User: What is the target, and where does the binder sit on it?

Target sequence: MKAWSYLLLLFIMITSCSGNSSSQKLTWYNNSAITNITEDPDKPNEVVRVAIGISAQVFYISKKSPDYKSLIEKATLSFKESKTYNIGIENKTNIIKEIKEVK

Starting nanobody: EVQLVESGGGVVQPGGSLRLSCAASGFIVSENILYWYRQAAGIERELIASILKGGKTDYVDSVKGRFTISRDNSENTMYLQMNSLRAEDTGLYYCAKNKNVLFAPPDSWLDLLYWGQGTLVTVSS

A model of the two together, with the target as the first chain:
């Protein structure tokens, strides 16, 4: 019963993160490309390091995110092809939460 | 073999202009992300400008509005037009190309770039 209820809540959060207005709580790098994707030497099993545009700041994609596969696929495409996206960042953690097509 | 050769550096007075060139060989400039970095004495190299494959440019705030990155695909060359130069713009200017290595275990992101030799810009009275 608890495991089912927890999985339902996690499933709802995944759906909300994939395109909901929750992105309004994020800092956005609009029309930006990902310019590097590297291992994290400190936490290699938890995160990937990512560079966005001209920023010197290190950003992250969490390997434990339910959205990891979608995020890393878009980030990899951006890195390889210079495809730009709107990239949503959680301020305190610098974790990428959303990568959205530019209209 | 990837090569980047900067030129166009020199001595200029404050408020003056210079145009730097980055001649590329071993790759096509329009098919790559290219950067301009600068390094003042005793300081680490600073990323100042980028140009994406599609031609979109970006700049750090300290040079935005004064510096313009461009490229000439027929000459396989990238440029940096520097206007309204200031004393703090003095330094060694490098162009750089991403090595395009996915998931590299870097000591520094600077290790993931091919570099030119640099061209010196001196802004002084």
């Amino acid at each position: 019963m608890k495991a089912w209820s927890y999985l339902l809540l996690l499933f709802i959060m995944i759906t909300s993160c994939s395109g909901n207005s929750s992105s309004q709580k994020l800092t956005w790098y609009n029309n930006s490309a990902i310019t590097n994707i590297t291992e994290d030497p400190d936490k290699p099993n938890e995160v990937v390091r990512v560079a966005i545009g001209i920023s010197a700041q290190v950003f992250y994609i969490s390997k434990k995110s339910p959205d990891y596969k979608s995020l890393i696929e878009k980030a990899t495409l951006s890195f390889k092809e210079s495809k730009t996206y709107n990239i949503g960042i959680e301020n305190k953690t610098n974790i990428i939460k959303e990568i959205k097509e530019v209209k | 073999e990837v090569q980047l050769v900067e030129s166009g550096g020199g001595v200029v007075q404050p408020g003056g202009s210079l145009r730097l060139s980055c001649a590329a060989s071993g790759f096509i400039v329009s098919e790559n992300i290219l950067y301009w970095y600068r390094q003042a004495a005793g300081i680490e190299r600073e990323l100042i400008a980028s140009i994406l494959k599609g031609g979109k440019t970006d700049y750090v705030d300290s040079v935005k509005g004064r510096f313009t990155i461009s490229r000439d695909n027929s000459e396989n060359t990238m440029y940096l037009q520097m206007n309204s130069l200031r004393a703090e713009d003095t330094g060694l200017y490098y162009c750089a190309k991403n090595k395009n290595v996915l998931f590299a275990p870097p000591d520094s992101w600077l290790d993931l770039l091919y570099w030119g030799q640099g061209t010196l810009v001196t802004v002084s009275s």

Reply: The target is a Chryseobacterium lipoprotein, possibly just one domain of it. Its site spans the strands around Ile37 and Val50, a helix bearing Phe79, and nearby loops. The nanobody meets it mainly through CDR2 and CDR3. Numbering runs sequentially along each chain, without an antibody scheme. Every structure here, and every gain or loss in binding, is computed rather than measured.

User: With the starting nanobody as the reference, which way does predicted affinity move with Trp109 to Thr?

Reply: Sharply downward. This CDR3 tryptophan hydrogen-bonds to the target's Thr38 and lies against its Val50, Ala51 and Val58. The mutant cannot be placed reliably, probably because threonine is too small to cover that hydrophobic patch.

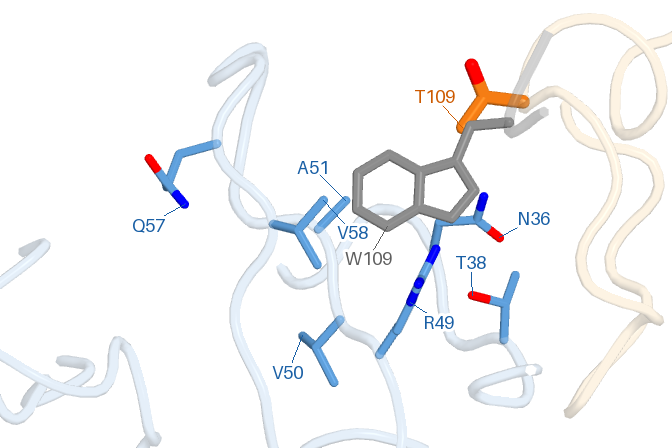
Trp109 to Thr, with the old side chain gray, the new one orange, and target residues including Thr38, Val50 and Val58 blue. The close-ups each come from a single predicted structure, whose polar contacts are dashed; only those that persist from model to model count as bonds in the text.

User: Is binding modelled as tighter or looser after Tyr35 to Gly?

Reply: Looser. The binder's Tyr35, in CDR1, only grazes the target's Thr35, yet the mutant has no dependable binding position. So slight a contact doesn't explain the loss; the ring may support the nanobody's own loops.

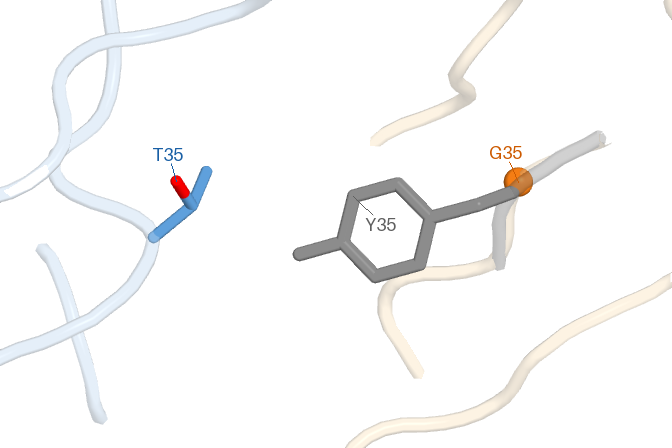
Tyr35 to Gly, laid onto the reference pose beside target Thr35.

User: Any predicted binding benefit from Asn100 to Trp?

Reply: None. It's a major liability. Asn100 in CDR3 just brushes the target's Phe79, and with tryptophan no convincing complex emerges. The position may tolerate bulk poorly.

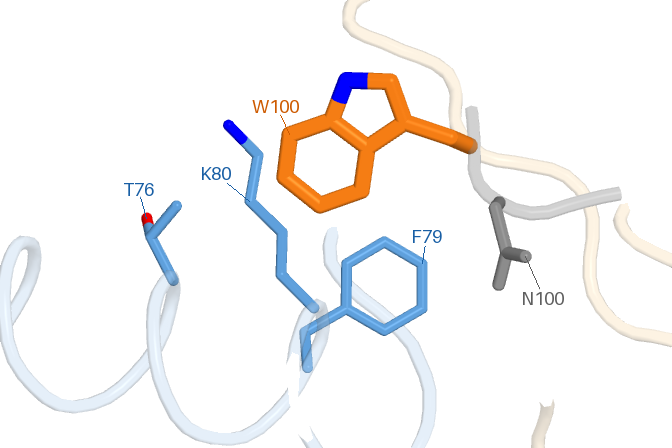
Asn100 to Trp, with target Thr76, Phe79 and Lys80.

User: Does Asp58 to Thr make the nanobody a less effective binder in the predictions?

Reply: Yes, far less effective. Asp58 in CDR2 rests against the target's Ile54, while the mutant's placement is uncertain. Losing the charge or adding a branch near the backbone could matter, but that contact doesn't settle it.

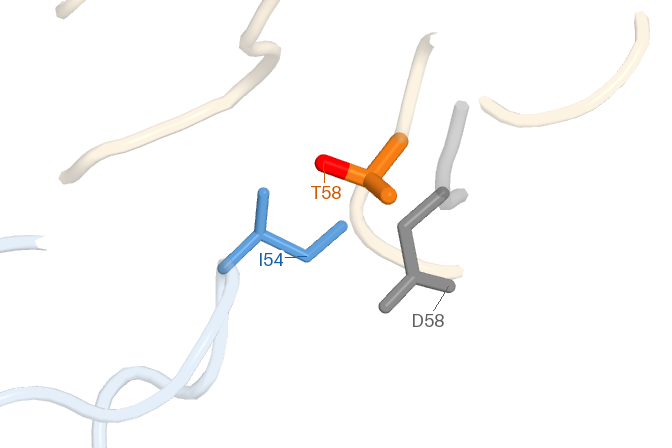
Asp58 to Thr, beside target Ile54.

User: Where does computed affinity go with Leu102 to Pro?

Reply: Steeply downward. Leu102 in CDR3 nestles among the target's Ile37, Thr76 and Phe79, between strand and helix. The mutant finds no reliable fit. Proline has less reach and restricts the backbone, so it probably spoils both packing and loop shape.

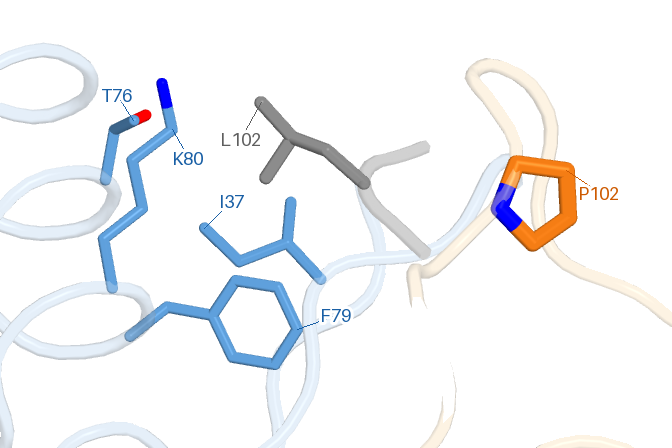
Leu102 to Pro, laid onto the reference pose near target Ile37, Thr76 and Phe79.

User: Should we expect tighter or looser binding after Phe103 to Ser?

Reply: Much looser. Phe103 makes a backbone-to-backbone hydrogen bond with the target's Ile37 and presses against its Ile37, Val48 and Ile72. Serine could offer the same backbone bond, yet no credible arrangement results, suggesting that the ring's hydrophobic packing holds this stretch in place.

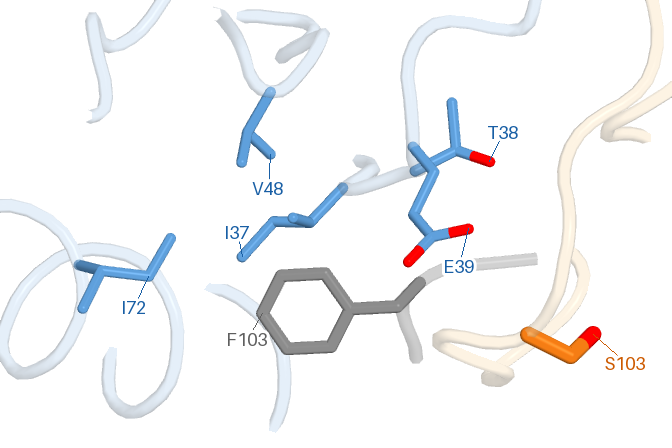
Phe103 to Ser, with target Ile37, Val48 and Ile72.

User: Is any binding benefit expected from Ala104 to Val?

Reply: No, a heavy cost. Ala104 pairs its backbone with that of the target's Glu39, and with valine the binding geometry becomes doubtful. A branched side chain may crowd this part of CDR3.

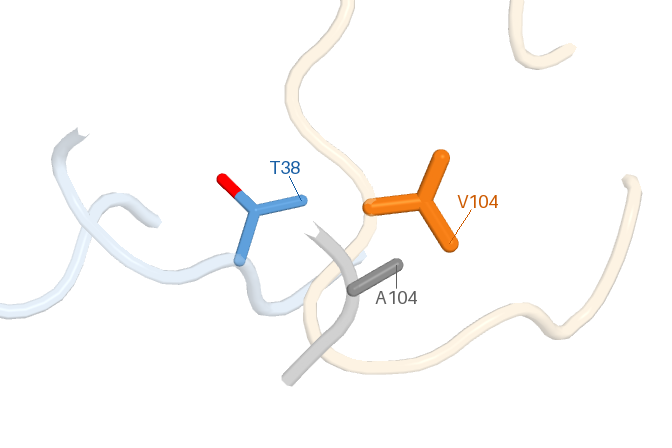
Ala104 to Val, near target Thr38.

User: Does Asn100 to Gly render the binder less effective?

Reply: No, it's predicted to bind more effectively, and this mutant becomes the reference. Glycine skims the target's Phe79 just as asparagine does, so contacts don't explain the gain. Its backbone freedom may let CDR3 settle with less strain.

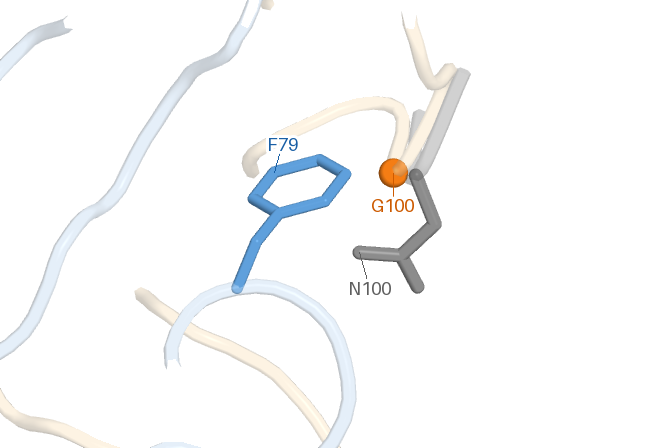
Asn100 to Gly, beside target Phe79.

User: With Gly100 carried forward, which direction does predicted affinity take with Pro106 to Ala?

Reply: Strongly upward, making this the new reference. Pro106 leans on the target's Thr38, whereas alanine has no lasting target contact. The binder's Ala104 loses its backbone bond to target Glu39, but its Trp109 gains a hydrogen bond to the backbone of target Gln57. Removing the rigid proline plausibly lets the loop seat that tryptophan better.

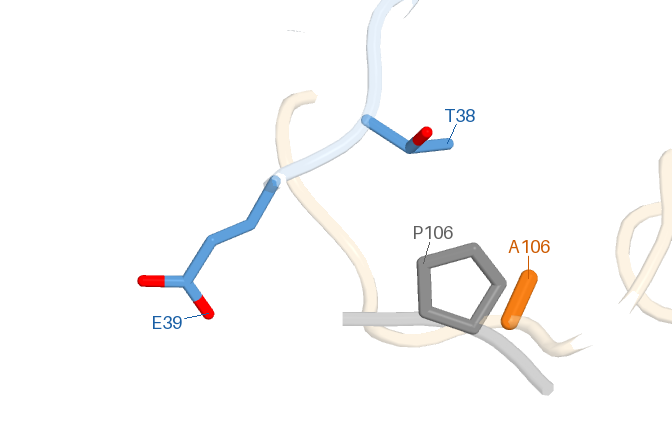
Pro106 to Ala, with target Thr38 and Glu39.

User: On top of Gly100 and Ala106, is modelled binding tighter or looser after Lys56 to Trp?

Reply: Looser. Lys56 in CDR2 touches the target's Asn31 and Thr84 and hydrogen-bonds to the Asn31 backbone. Tryptophan retains only the packing against Asn31. A bond gained between binder Asn98 and target Asn36 apparently doesn't compensate.

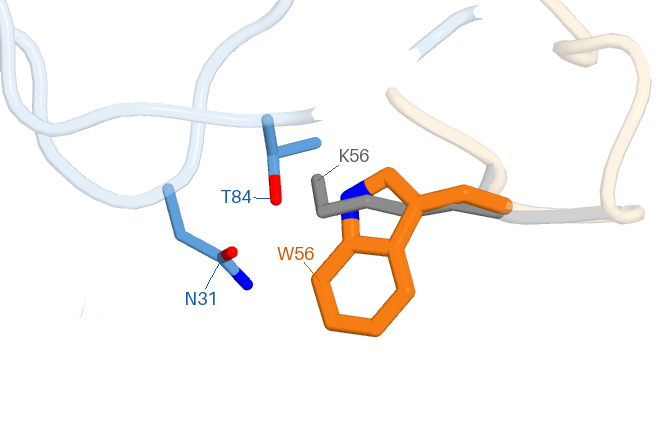
Lys56 to Trp, with target Asn31 and Thr84.

User: Any computed benefit from Gly100 to Trp?

Reply: None. It's a serious liability. Where glycine hardly reaches the target's Phe79, tryptophan lies against both Phe79 and Lys80, but binder Leu52 loses touch with target Ser82. The bulk may nudge the nanobody out of position, consistent with glycine beating asparagine here and both beating tryptophan.

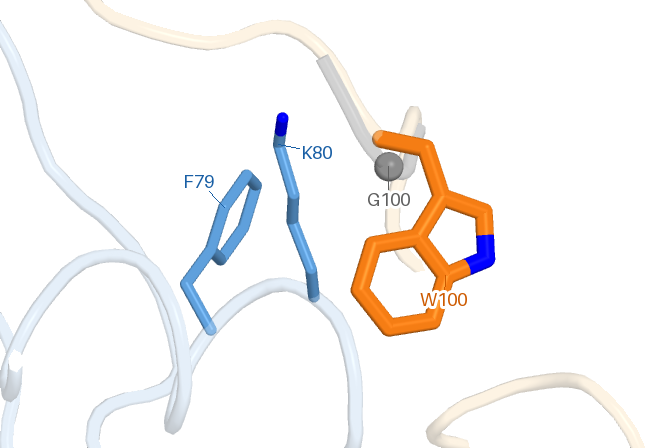
Gly100 to Trp, with the old binder laid onto the new pose near target Phe79 and Lys80.

User: Is Leu52 to Lys expected to make binding less effective?

Reply: Yes, much less. Leu52 in CDR2 sits against the target's Ala33 and Ser82, and the lysine mutant has no trustworthy placement. A long, charged side chain is probably hard to accommodate in that spot.

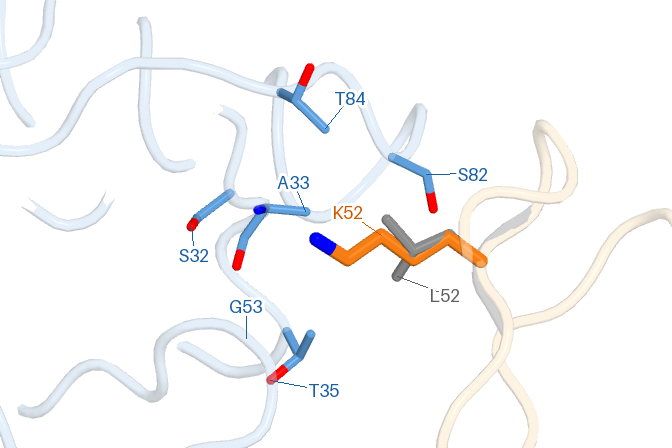
Leu52 to Lys, laid onto the reference pose near target Ala33 and Ser82.

User: Which way does modelled affinity move with Asp58 to Phe?

Reply: Downward. Phenylalanine keeps aspartate's contact with the target's Ile54 and also reaches its Asn31 and Ser32. However, binder Lys56 loses its hydrogen bond to the Asn31 backbone, which may be worth more than the added packing.

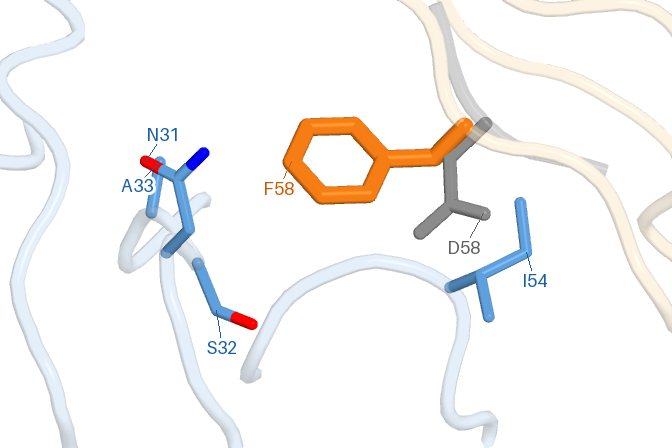
Asp58 to Phe, with target Asn31, Ser32 and Ile54.

User: Tighter or looser after Asn98 to Asp?

Reply: Far looser, by prediction. Asn98 in CDR3 hydrogen-bonds to the backbone of target Thr35. Aspartate, whose charged side chain cannot donate a hydrogen bond, rests against target Phe79 instead. Binder Ala104 regains its bond to target Glu39, while binder Trp109 loses its bond to target Gln57. The amide seems to help position the whole loop.

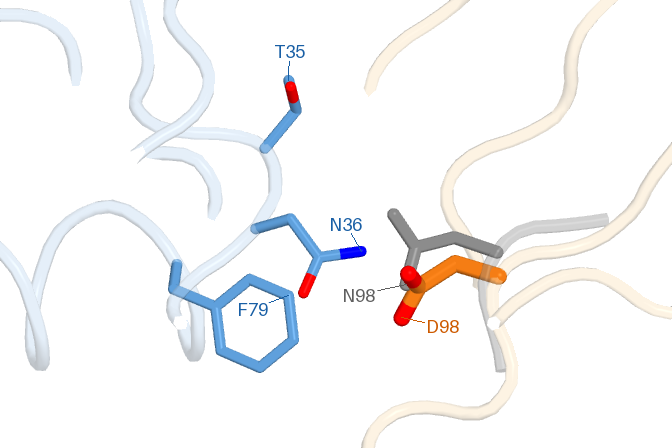
Asn98 to Asp, with target Thr35, Asn36 and Phe79.

User: Does Leu52 to Phe bring any predicted binding benefit?

Reply: No, a large penalty. The ring keeps leucine's contact with the target's Ala33 but trades its Ser82 for its Thr35. Since lysine also fares badly, leucine's size and shape probably matter as well as its hydrophobicity.

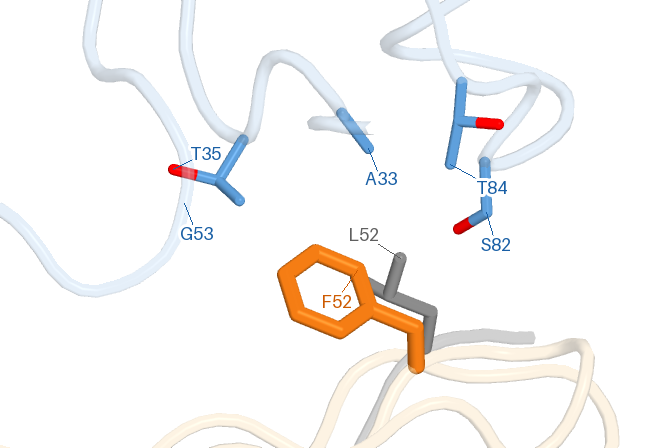
Leu52 to Phe, with target Ala33, Thr35 and Ser82.

User: Does Trp109 to Tyr leave the binder less effective?

Reply: Yes, its computed binding is far weaker. In the reference, Trp109 covers the target's Asn36, Thr38, Arg49, Val50, Ala51, Ala56 and Val58 and bonds to the Gln57 backbone. Tyrosine's packing shrinks to Asn36, Thr38 and Ala51. It hydrogen-bonds to the Val50 and Ala51 backbones, and binder Ala104 recovers its bond to target Glu39, but these apparently cannot replace the larger ring.

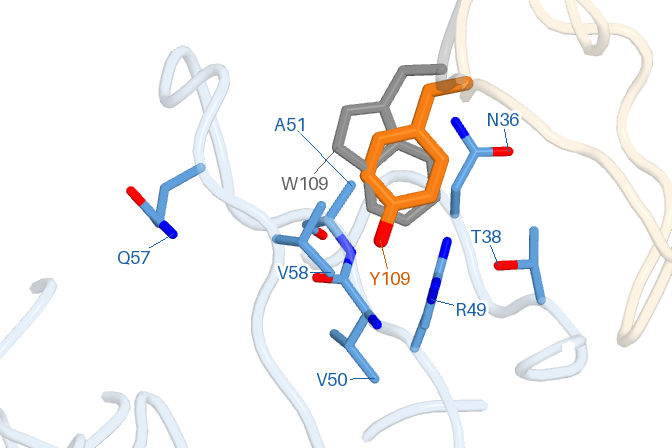
Trp109 to Tyr, with target Asn36, Thr38, Val50, Ala51, Gln57 and Val58.

User: Which design comes out best overall?

Reply: The one combining Asn100 to Gly with Pro106 to Ala. It is predicted to bind far better than the starting nanobody, with a confidently modelled interface.

Final sequence: EVQLVESGGGVVQPGGSLRLSCAASGFIVSENILYWYRQAAGIERELIASILKGGKTDYVDSVKGRFTISRDNSENTMYLQMNSLRAEDTGLYYCAKNKGVLFAPADSWLDLLYWGQGTLVTVSS

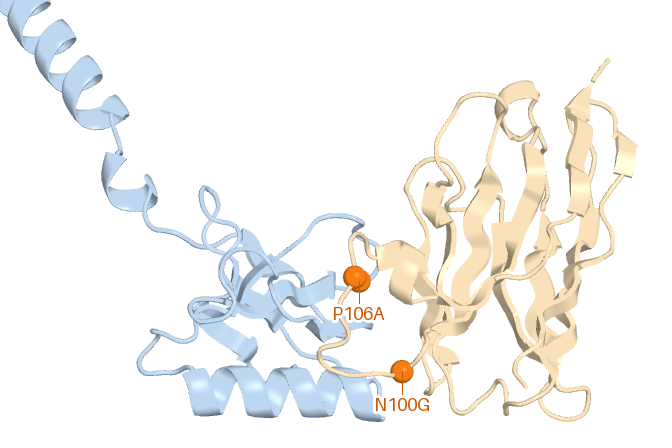
The final complex, with the target pale blue, the binder pale orange, and the edits Asn100 to Gly and Pro106 to Ala as orange spheres.

User: So what does this target want from a binder?

Reply: The predictions favor hydrophobic anchors in CDR3: Trp109 over the target's Val50, Ala51 and Val58, Phe103 against its Ile37, Val48 and Ile72, and Leu102 between its Ile37 and Phe79. They also favor side chains able to donate hydrogen bonds to the target backbone, at binder Asn98 and Lys56. Elsewhere on the binder, Leu52, Asp58 and Tyr35 beat the replacements tried, and small residues do best around the anchors: Gly100, Ala104 and Ala106.

They argue against shrinking the anchors, proline at binder position 102 or 106, added bulk at 52, 56, 100 or 104, lysine at 52 and aspartate at 98. Extra contacts from a new aromatic ring are no assurance of better predicted binding, especially when existing contacts are lost.